The target was human trafficking protein particle complex subunit 6B.

Target sequence: MADEALFLLLHNEMVSGVYKSAEQGEVENGRCITKLENMGFRVGQGLIERFTKDTARFKDELDIMKFICKDFWTTVFKKQIDNLRTNHQGIYVLQDNKFRLLTQMSAGKQYLEHASKYLAFTCGLIRGGLSNLGIKSIVTAEVSSMPACKFQVMIQKL

Starting minibinder sequence: DEKMKGMSGPEKKKYLKEKKKKKKKRKRDLKLKVNLIIRMAKGLNSKARKFILIIAKVVKHAIV

Backbone model:
């Protein structure tokens, strides 16, 4: 519980720090999103490395995604993903009905226009974790109904 | 930088100096905040501390 508060503080400083140094504009916003995703990617790699040192073996791709939704999510966000959906062809949708990084936003603000910066780190986190497990992916996110969000994971087959 | 359009030579020099000073201050402030969070994490159990330290390391590296 105390580590959740420290994580939230670090995440707020990441977002604030990246955007305070940035210039205005759509191109610069994209650079900020990429920076946040890259930070998440590196963290995700590090976290998965510590989980898998005990030589856990995953049966298949779905088993890996279930691990992301349960053990990995609990480590970072202190809860599990609420719903995991898949087309069984490499696309997965992870739904979090009360996403911690969005709950700090005021309900009266234009959070839909700014939500991507609060989801970017987590998109990177998922991508980095999967990368460490040998899986390339594209991860995108959207707000469903504040503070609920969905993360779409598209597995890239080599 | 689009903000430098139309500036004289001296105006550009002053603008760049102030921009550099602001960037240096932001880096210093972020390092202090991250270091404080690291100290607070020392009171956590080993697993929680390692989790926070992984993130803090990435944040400090990205300050560059």
């Amino acid at each position: 519980m105390a580590d959740e508060a420290l994580f939230l503080l670090l995440h707020n400083e990441m977002v604030s720090g990246v955007y305070k140094s940035a210039e205005q504009g759509e191109v610069e916003n994209g650079r900020c999103i990429t920076k946040l995703e890259n930070m998440g990617f590196r963290v995700g790699q590090g976290l998965i490395e510590r989980f898998t040192k005990d030589t856990a073996r995953f049966k298949d791709e779905l088993d890996i995604m279930k691990f992301i939704c349960k053990d990995f999510w609990t480590t970072v966000f202190k809860k599990q993903i609420d719903n995991l959906r898949t087309n069984h062809q490499g696309i997965y949708v992870l739904q979090d009905n009360k996403f911690r990084l969005l709950t700090q936003m005021s309900a009266g603000k234009q959070y839909l226009e700014h939500a991507s910066k609060y989801l970017a780190f987590t998109c990177g986190l998922i991508r980095g974790g999967l990368s460490n497990l040998g899986i390339k992916s594209i991860v995108t996110a959207e707000v469903s109904s504040m503070p609920a969000c969905k993360f779409q994971v598209m597995i890239q087959k080599l | 930088d689009e903000k430098m359009k139309g500036m004289s030579g001296p105006e550009k020099k002053k603008y760049l100096k102030e921009k550099k000073k602001k960037k240096k201050k932001r880096k210093r402030d972020l390092k202090l905040k991250v270091n404080l969070i690291i100290r607070m994490a020392k009171g956590l159990n080993s697993k929680a501390r390692k989790f926070i330290l992984i993130i803090a390391k990435v944040v400090k590296h990205a300050i560059v």

All structures and binding effects described here were predicted by computation; none were measured.

## Variant 1: positions 55 and 62

The first substitutions were I to L at position 55 and A to D at position 62, both in the binder's second helix. I55 had rested against target F7, L10 and V43, and A62 against target M39. In this variant, the binder's predicted hold on the target was far stronger, and it became the working design.

L55 kept those neighbors and reached target F121. D62 stayed on target M39, touched K35 and formed a salt bridge with R42. Charge pairing and fuller hydrophobic packing were both plausible contributors, but neither was tested alone.

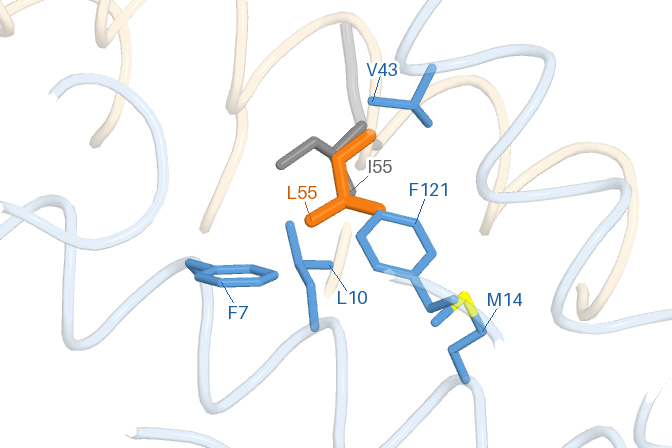
I to L at position 55 among target F7, L10, V43 and F121, with the old side chain gray, the new one orange and target residues blue. The close-ups each come from a single predicted structure, whose polar contacts are dashed; the text follows the consensus of the predictions, so the two can differ.

## Variant 2: positions 23 and 51

Next came K to L at position 23 and F to L at position 51. K23 had formed a salt bridge with target E26, while binder F51 lay against target F7, V43, L47 and V76. For this binder, the pair was predicted to be binding-neutral, and it was not kept.

L23 touched target Q24 and E26, and L51 lost only target V43. Binder K27 took over the salt bridge, which may have cushioned the change.

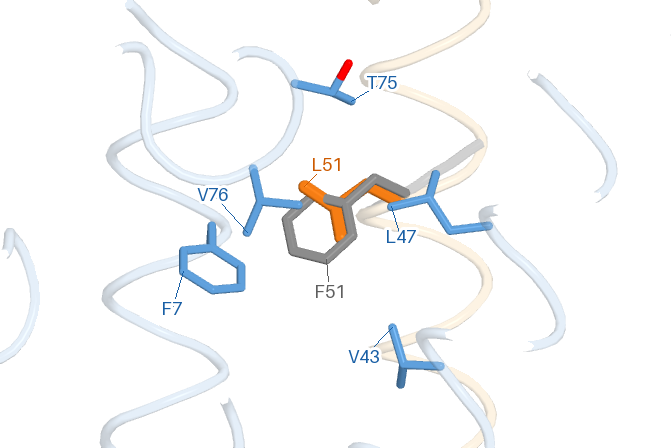
F to L at position 51, beside target F7, V43, L47 and V76.

## Variant 3: positions 26 and 46

This variant combined R to I at position 26 with S to G at position 46. R26 had touched target K20 and hydrogen-bonded to Q24, and S46 had hydrogen-bonded to target R50. The modelled association was disfavored relative to the working design.

I26 still touched target K20, but both hydrogen bonds disappeared. Glycine can also loosen a helix, although the contacts alone did not establish a cause.

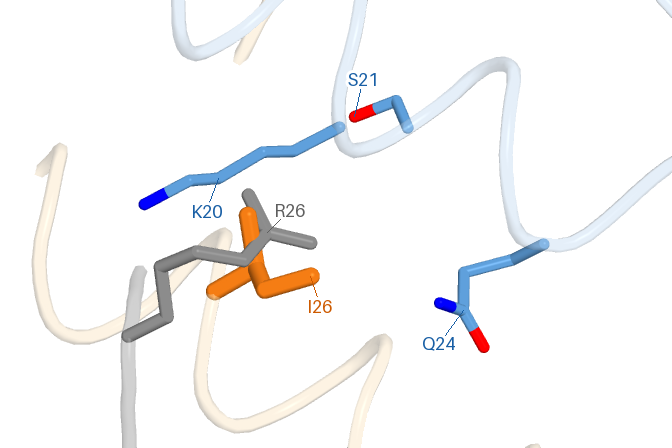
R to I at position 26, near target K20, S21 and Q24.

## Variant 4: positions 30, 37, 41 and 58

The substitutions were L to Y at position 30, I to V at 37, A to V at 41 and V to Y at 58. L30 had touched target E13, I37 had covered target L6, L9 and L10, and A41 had grazed target L6. V58 had sat against target M39, R42 and V43. With these in place, the binder was predicted to underperform the working design by a wide margin.

No reliable bound arrangement emerged. Tyrosine may have been too bulky at 58, but any of the four could have contributed.

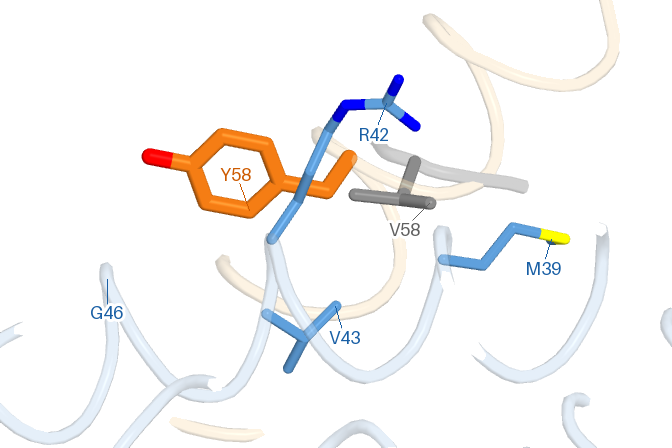
V to Y at position 58, with target M39, R42, V43 and G46.

## Variant 5: positions 26 and 51

Here R to I at position 26 accompanied F to L at position 51. The arginine had contacted target K20 and Q24, and the phenylalanine target F7, V43, L47 and V76. This variant's computed binding was on par with that of the working design, which stayed unchanged.

I26 touched both of arginine's partners, and L51 again gave up only target V43. An aromatic ring appeared dispensable at 51.

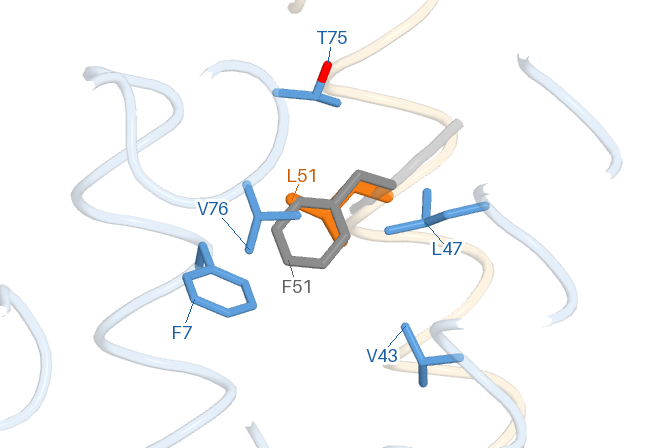
F to L at position 51, among target F7, V43, L47 and V76.

## Variant 6: positions 51, 52, 54 and 63

The second helix received F to I at position 51, I to Y at 52, I to E at 54 and I to F at 63. The old side chains had covered a largely nonpolar stretch: target L6, F7, G17, V18, M39, V43, G46, L47 and V76. Predicted binding afterward was far worse than that of the working design.

The binder could not be placed with confidence. Burying glutamate's charge against target V43 and L47 was one plausible cost, and crowding by binder Y52 another.

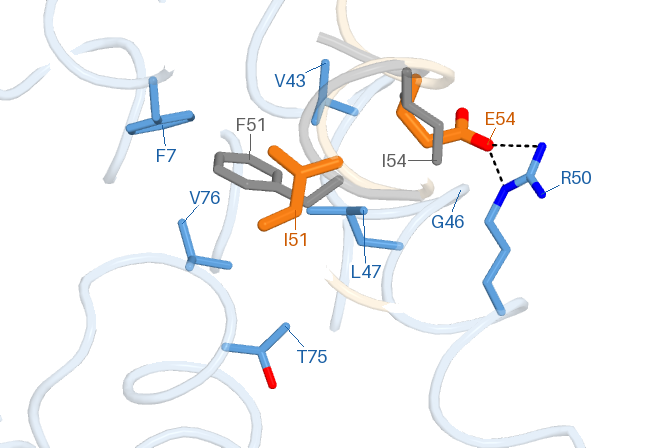
F to I at position 51 and I to E at position 54, near target F7, V43, G46 and L47.

## Variant 7: positions 19, 23, 46 and 63

This set comprised K to R at position 19, K to L at 23, S to G at 46 and I to F at 63. The first three had contacted target Q24, E26 and R50, respectively, and I63 had touched target G17, V18 and M39. The binder's expected hold on the target was essentially unchanged, and nothing was carried forward.

R19, L23 and G46 only brushed the target, whereas F63 added target M14. Extra packing there may have offset the losses.

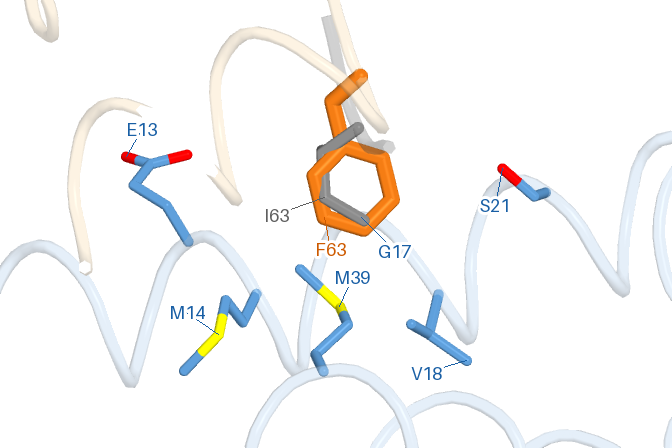
I to F at position 63, beside target M14, G17, V18 and M39.

## Variant 8: positions 44 and 54

L to K at position 44 was paired with I to L at position 54. L44, in the loop between the binder's helices, had touched target D3, and I54 had met target V43, G46 and L47. Together they were predicted to hinder binding.

K44 found no lasting partner, despite the target's nearby acidic D3, and L54 lost target V43. Poorer packing at either site could have been responsible.

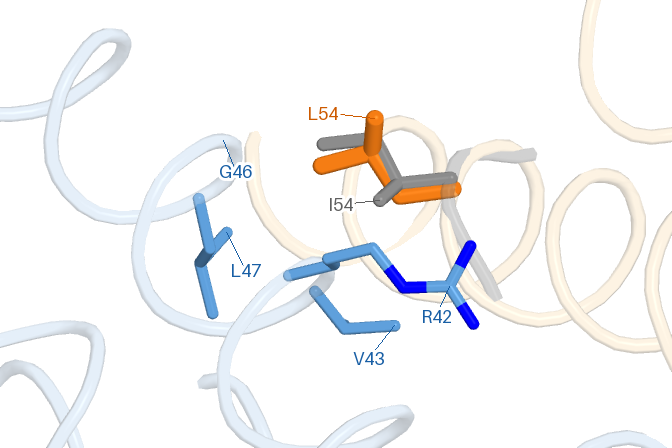
I to L at position 54, with target R42, V43, G46 and L47.

## Variant 9: positions 23 and 55

K to L at position 23 returned with L to A at position 55. K23 had paired with target E26, and L55 had nestled among target F7, L10, V43 and F121. For the binder carrying both, the computed association was slightly disfavored relative to the working design.

L23 touched target Q24 and E26, while A55 reached only target V43. Lost hydrophobic contact may have mattered, but the penalty was small for so much trimming.

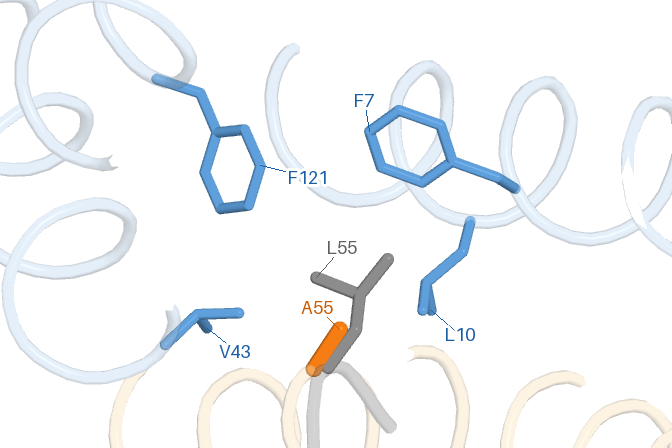
L to A at position 55, among target F7, L10, V43 and F121.

## Variant 10: positions 44, 46, 47 and 55

The substitutions were L to N at position 44, S to E at 46, K to Y at 47 and L to V at 55. L44 had touched target D3, S46 target R50, and K47 target R50 and F51. L55 had occupied the target's pocket around F7 and F121. With these in place, the binder fell far short of the working design in the predictions.

N44 and Y47 hydrogen-bonded to target D3 and D54, respectively, but E46 had no stable contact and V55 lost target F121. Binder contacts with target Q24 and E26 also vanished, suggesting a shift that the new hydrogen bonds could not repay.

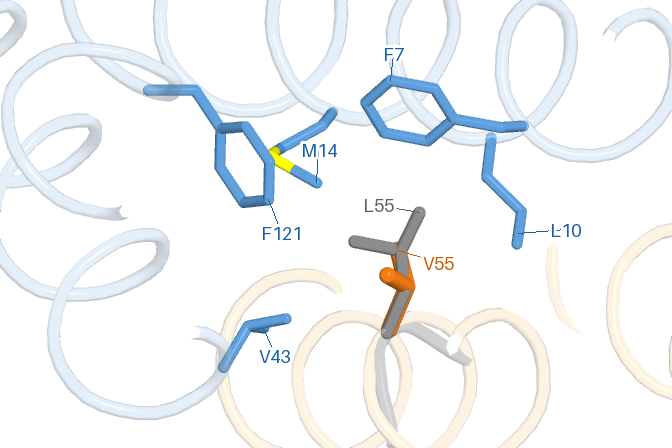
L to V at position 55, beside target F7, L10, V43 and F121.

## Variant 11: positions 19 and 30

The first helix received K to R at position 19 and L to I at position 30, where the old residues had touched target Q24 and E13, respectively. This variant's modelled binding was level with that of the working design, so it was set aside.

R19 added a hydrogen bond to the backbone of target Q24, while I30 only skimmed target E13 and G17. Small gains and losses probably cancelled.

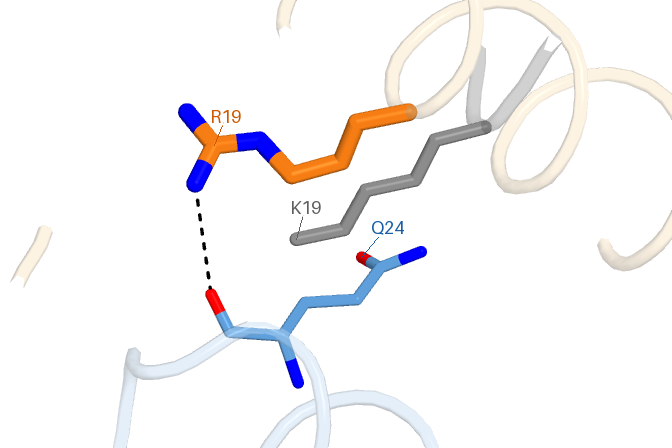
K to R at position 19, next to target Q24.

## Variant 12: positions 23 and 26

K to L at position 23 was now combined with R to I at position 26. K23 had paired with target E26, and R26 had contacted target K20 and Q24. Predicted binding was slightly better than that of the working design, and both substitutions were carried forward.

L23 spread over target S21, Q24 and E26, I26 stayed on target K20, and binder K27 supplied the salt bridge. Neither substitution had produced a gain with earlier partners, so the two nonpolar side chains may have fitted best together.

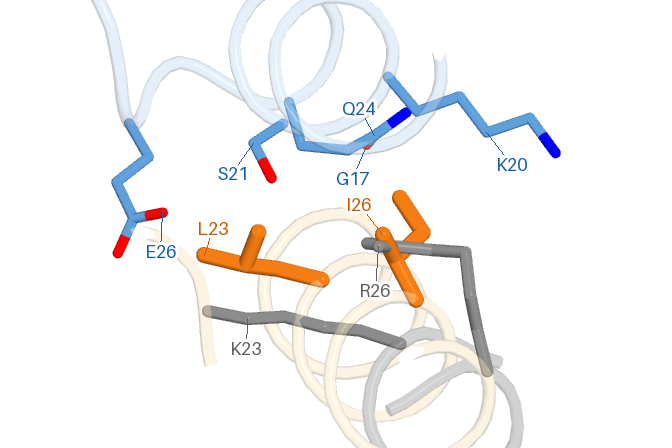
K to L at position 23 and R to I at position 26, along target K20, S21, Q24 and E26.

## Variant 13: positions 26, 30, 52 and 54

This variant carried I to W at position 26, L to K at 30, I to M at 52 and I to T at 54. I26 had touched target K20, L30 target E13, I52 target L6 and F7, and I54 target V43 and R50. The binder's modelled hold on the target was weaker.

W26 stayed on target K20, K30 gained a salt bridge with target E13, and M52 added target L10. T54 kept only target V43. A smaller, polar residue at 54 may have cost more than an exposed charge pair returned.

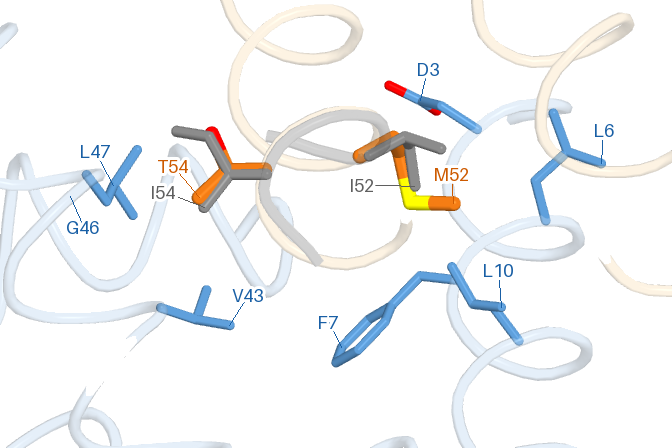
I to M at position 52 and I to T at position 54, near target L6, F7, L10 and V43.

## Variant 14: positions 19, 22, 50 and 63

The substitutions were K to R at positions 19 and 22, K to T at 50 and I to L at 63. K19 and K22 had touched target Q24, K50 target R50, and I63 target M14, V18 and M39. The set was predicted to help binding slightly, and this became the working design.

R19 stayed on target Q24, R22 hydrogen-bonded to it, and L63 added target G17. T50 touched target R50 without placing a positive charge beside it. Any of these could have supplied the modest gain.

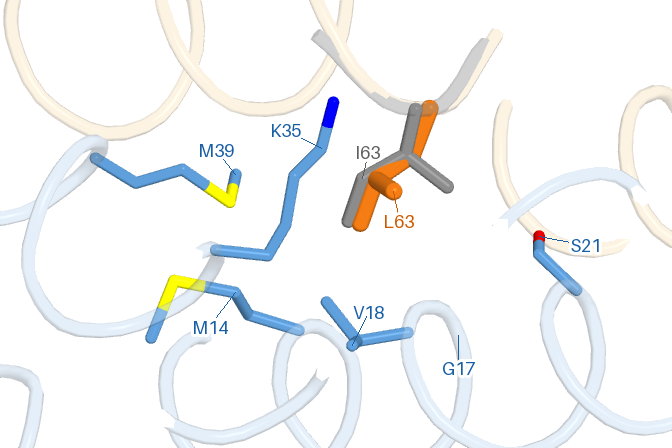
I to L at position 63, among target M14, G17, V18 and M39.

## Variant 15: positions 32 and 55

L to M at position 32 came with L to A at position 55. L32 had made no consistent target contact, whereas L55 had met target F7, L10, V43 and F121. The expected association was on par with the working design, which was retained.

M32 remained off the interface, and A55 again touched only target V43. The contacts did not explain why that loss was tolerated.

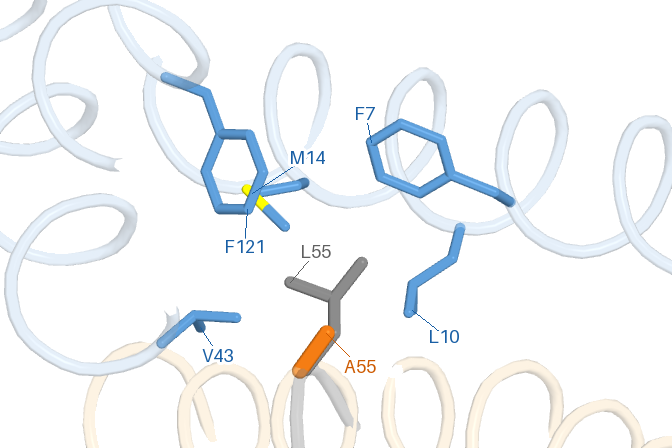
L to A at position 55, with target F7, L10, V43 and F121.

## Variant 16: positions 48 and 55

A to R at position 48 was tried alongside L to A at position 55. A48 had touched target D3, and L55 its usual hydrophobic pocket. With both in place, the binder was predicted to match the working design, and neither was adopted.

R48 formed a salt bridge with target D3 and hydrogen bonds to the target backbone at D3, T75 and V76. A55 kept only target V43. Since alanine had just been tolerated without R48, these polar contacts apparently added little.

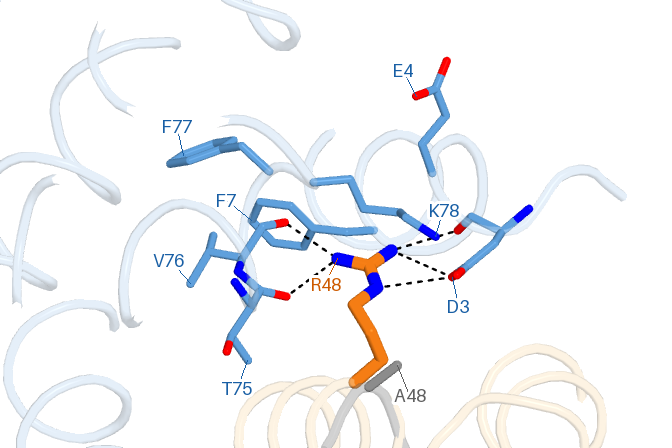
A to R at position 48, near target D3, T75, V76 and K78.

## Variant 17: methionines at 48 and 55

The same sites received A to M at position 48 and L to M at position 55. A48 had rested on target D3, and L55 on target F7, L10, V43 and F121. This variant's computed binding was comparable to that of the working design, which stayed in place.

M48 added target F7, and M55 added target H11 and M14. The cost of ordering two flexible side chains may have absorbed any benefit.

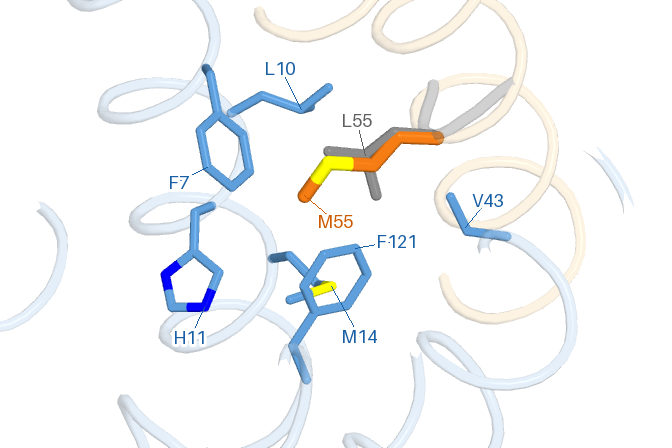
L to M at position 55, among target F7, L10, H11, M14, V43 and F121.

## Variant 18: positions 26 and 63

I to W at position 26 was paired with L to Y at position 63. I26 had touched target K20, and L63 target M14, G17, V18 and M39. Predicted binding afterward was worse than that of the working design.

Both kept their neighbors. W26 also hydrogen-bonded to target E13, and Y63 to the target backbone at M14 and V18. However, binder R22 lost target Q24 and binder L23 lost target E26, suggesting that the large rings displaced the first helix.

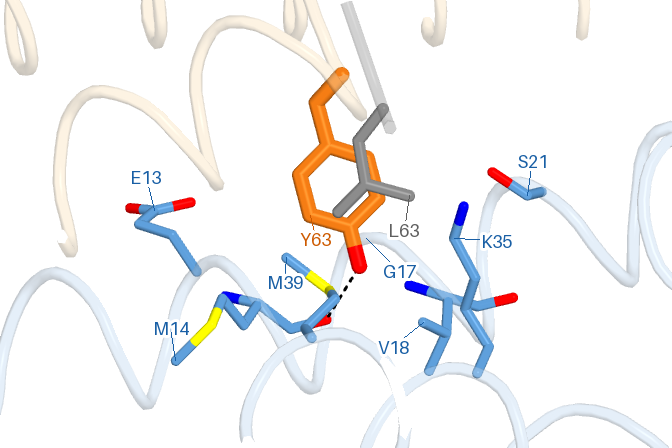
L to Y at position 63, beside target M14, G17, V18 and M39.

## Variant 19: positions 43 and 51

G to K at position 43 accompanied F to L at position 51. G43 had lacked a steady partner, while binder F51 had touched target F7, V43, L47 and V76. The binder's predicted hold on the target was about the same, and the pair was not kept.

K43 stayed clear of the target, and L51 retained all but target V43, again suggesting that leucine was sufficient.

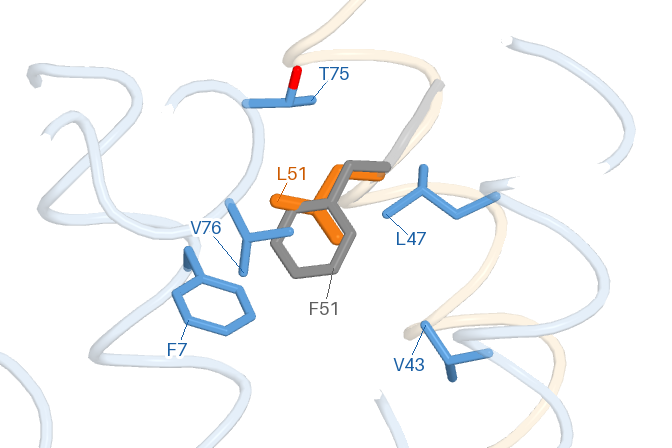
F to L at position 51, with target F7, V43, L47 and V76.

## What the predictions favored

The best design overall was variant 14, which included the substitutions from variants 1 and 12 and was predicted to bind far better than the start.

Final sequence: DEKMKGMSGPEKKKYLKERKKRLKKIKRDLKLKVNLIIRMAKGLNSKARTFILILAKVVKHDLV

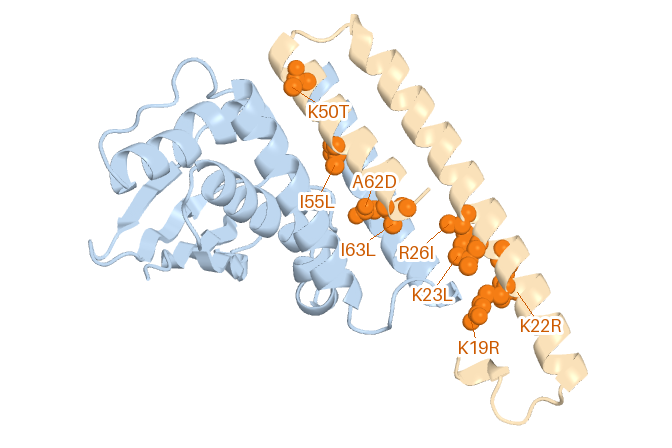
The whole final complex, with the target pale blue, the binder pale orange and side chains that differ from the start as orange spheres.

The predictions favored a hydrophobic binder face with polar partners around its edge. Binder I37, M40, F51, I52, I54, L55, V58, V59 and L63 covered the target's nonpolar surface around L6, F7, L10, M14, M39, V43 and L47. Position 51 accepted phenylalanine or leucine, and 55 accepted leucine or methionine, with alanine costing little at most. Leucine, isoleucine and phenylalanine all appeared workable at 63.

At the edge, the favored binder placed aspartate at 62 against target R42, lysines at 27 and 33 against target E26 and E13, and arginine at 22 against target Q24. It carried aliphatic residues at 23 and 26, and neutral threonine at 50.

The predictions argued against combinations containing a polar or charged residue at 44 or 54, tryptophan at 26, or tyrosine at 52, 58 or 63, although none of these was tested alone. Additional hydrogen bonds often brought no predicted gain, so preserving the nonpolar fit appeared to be the safer priority.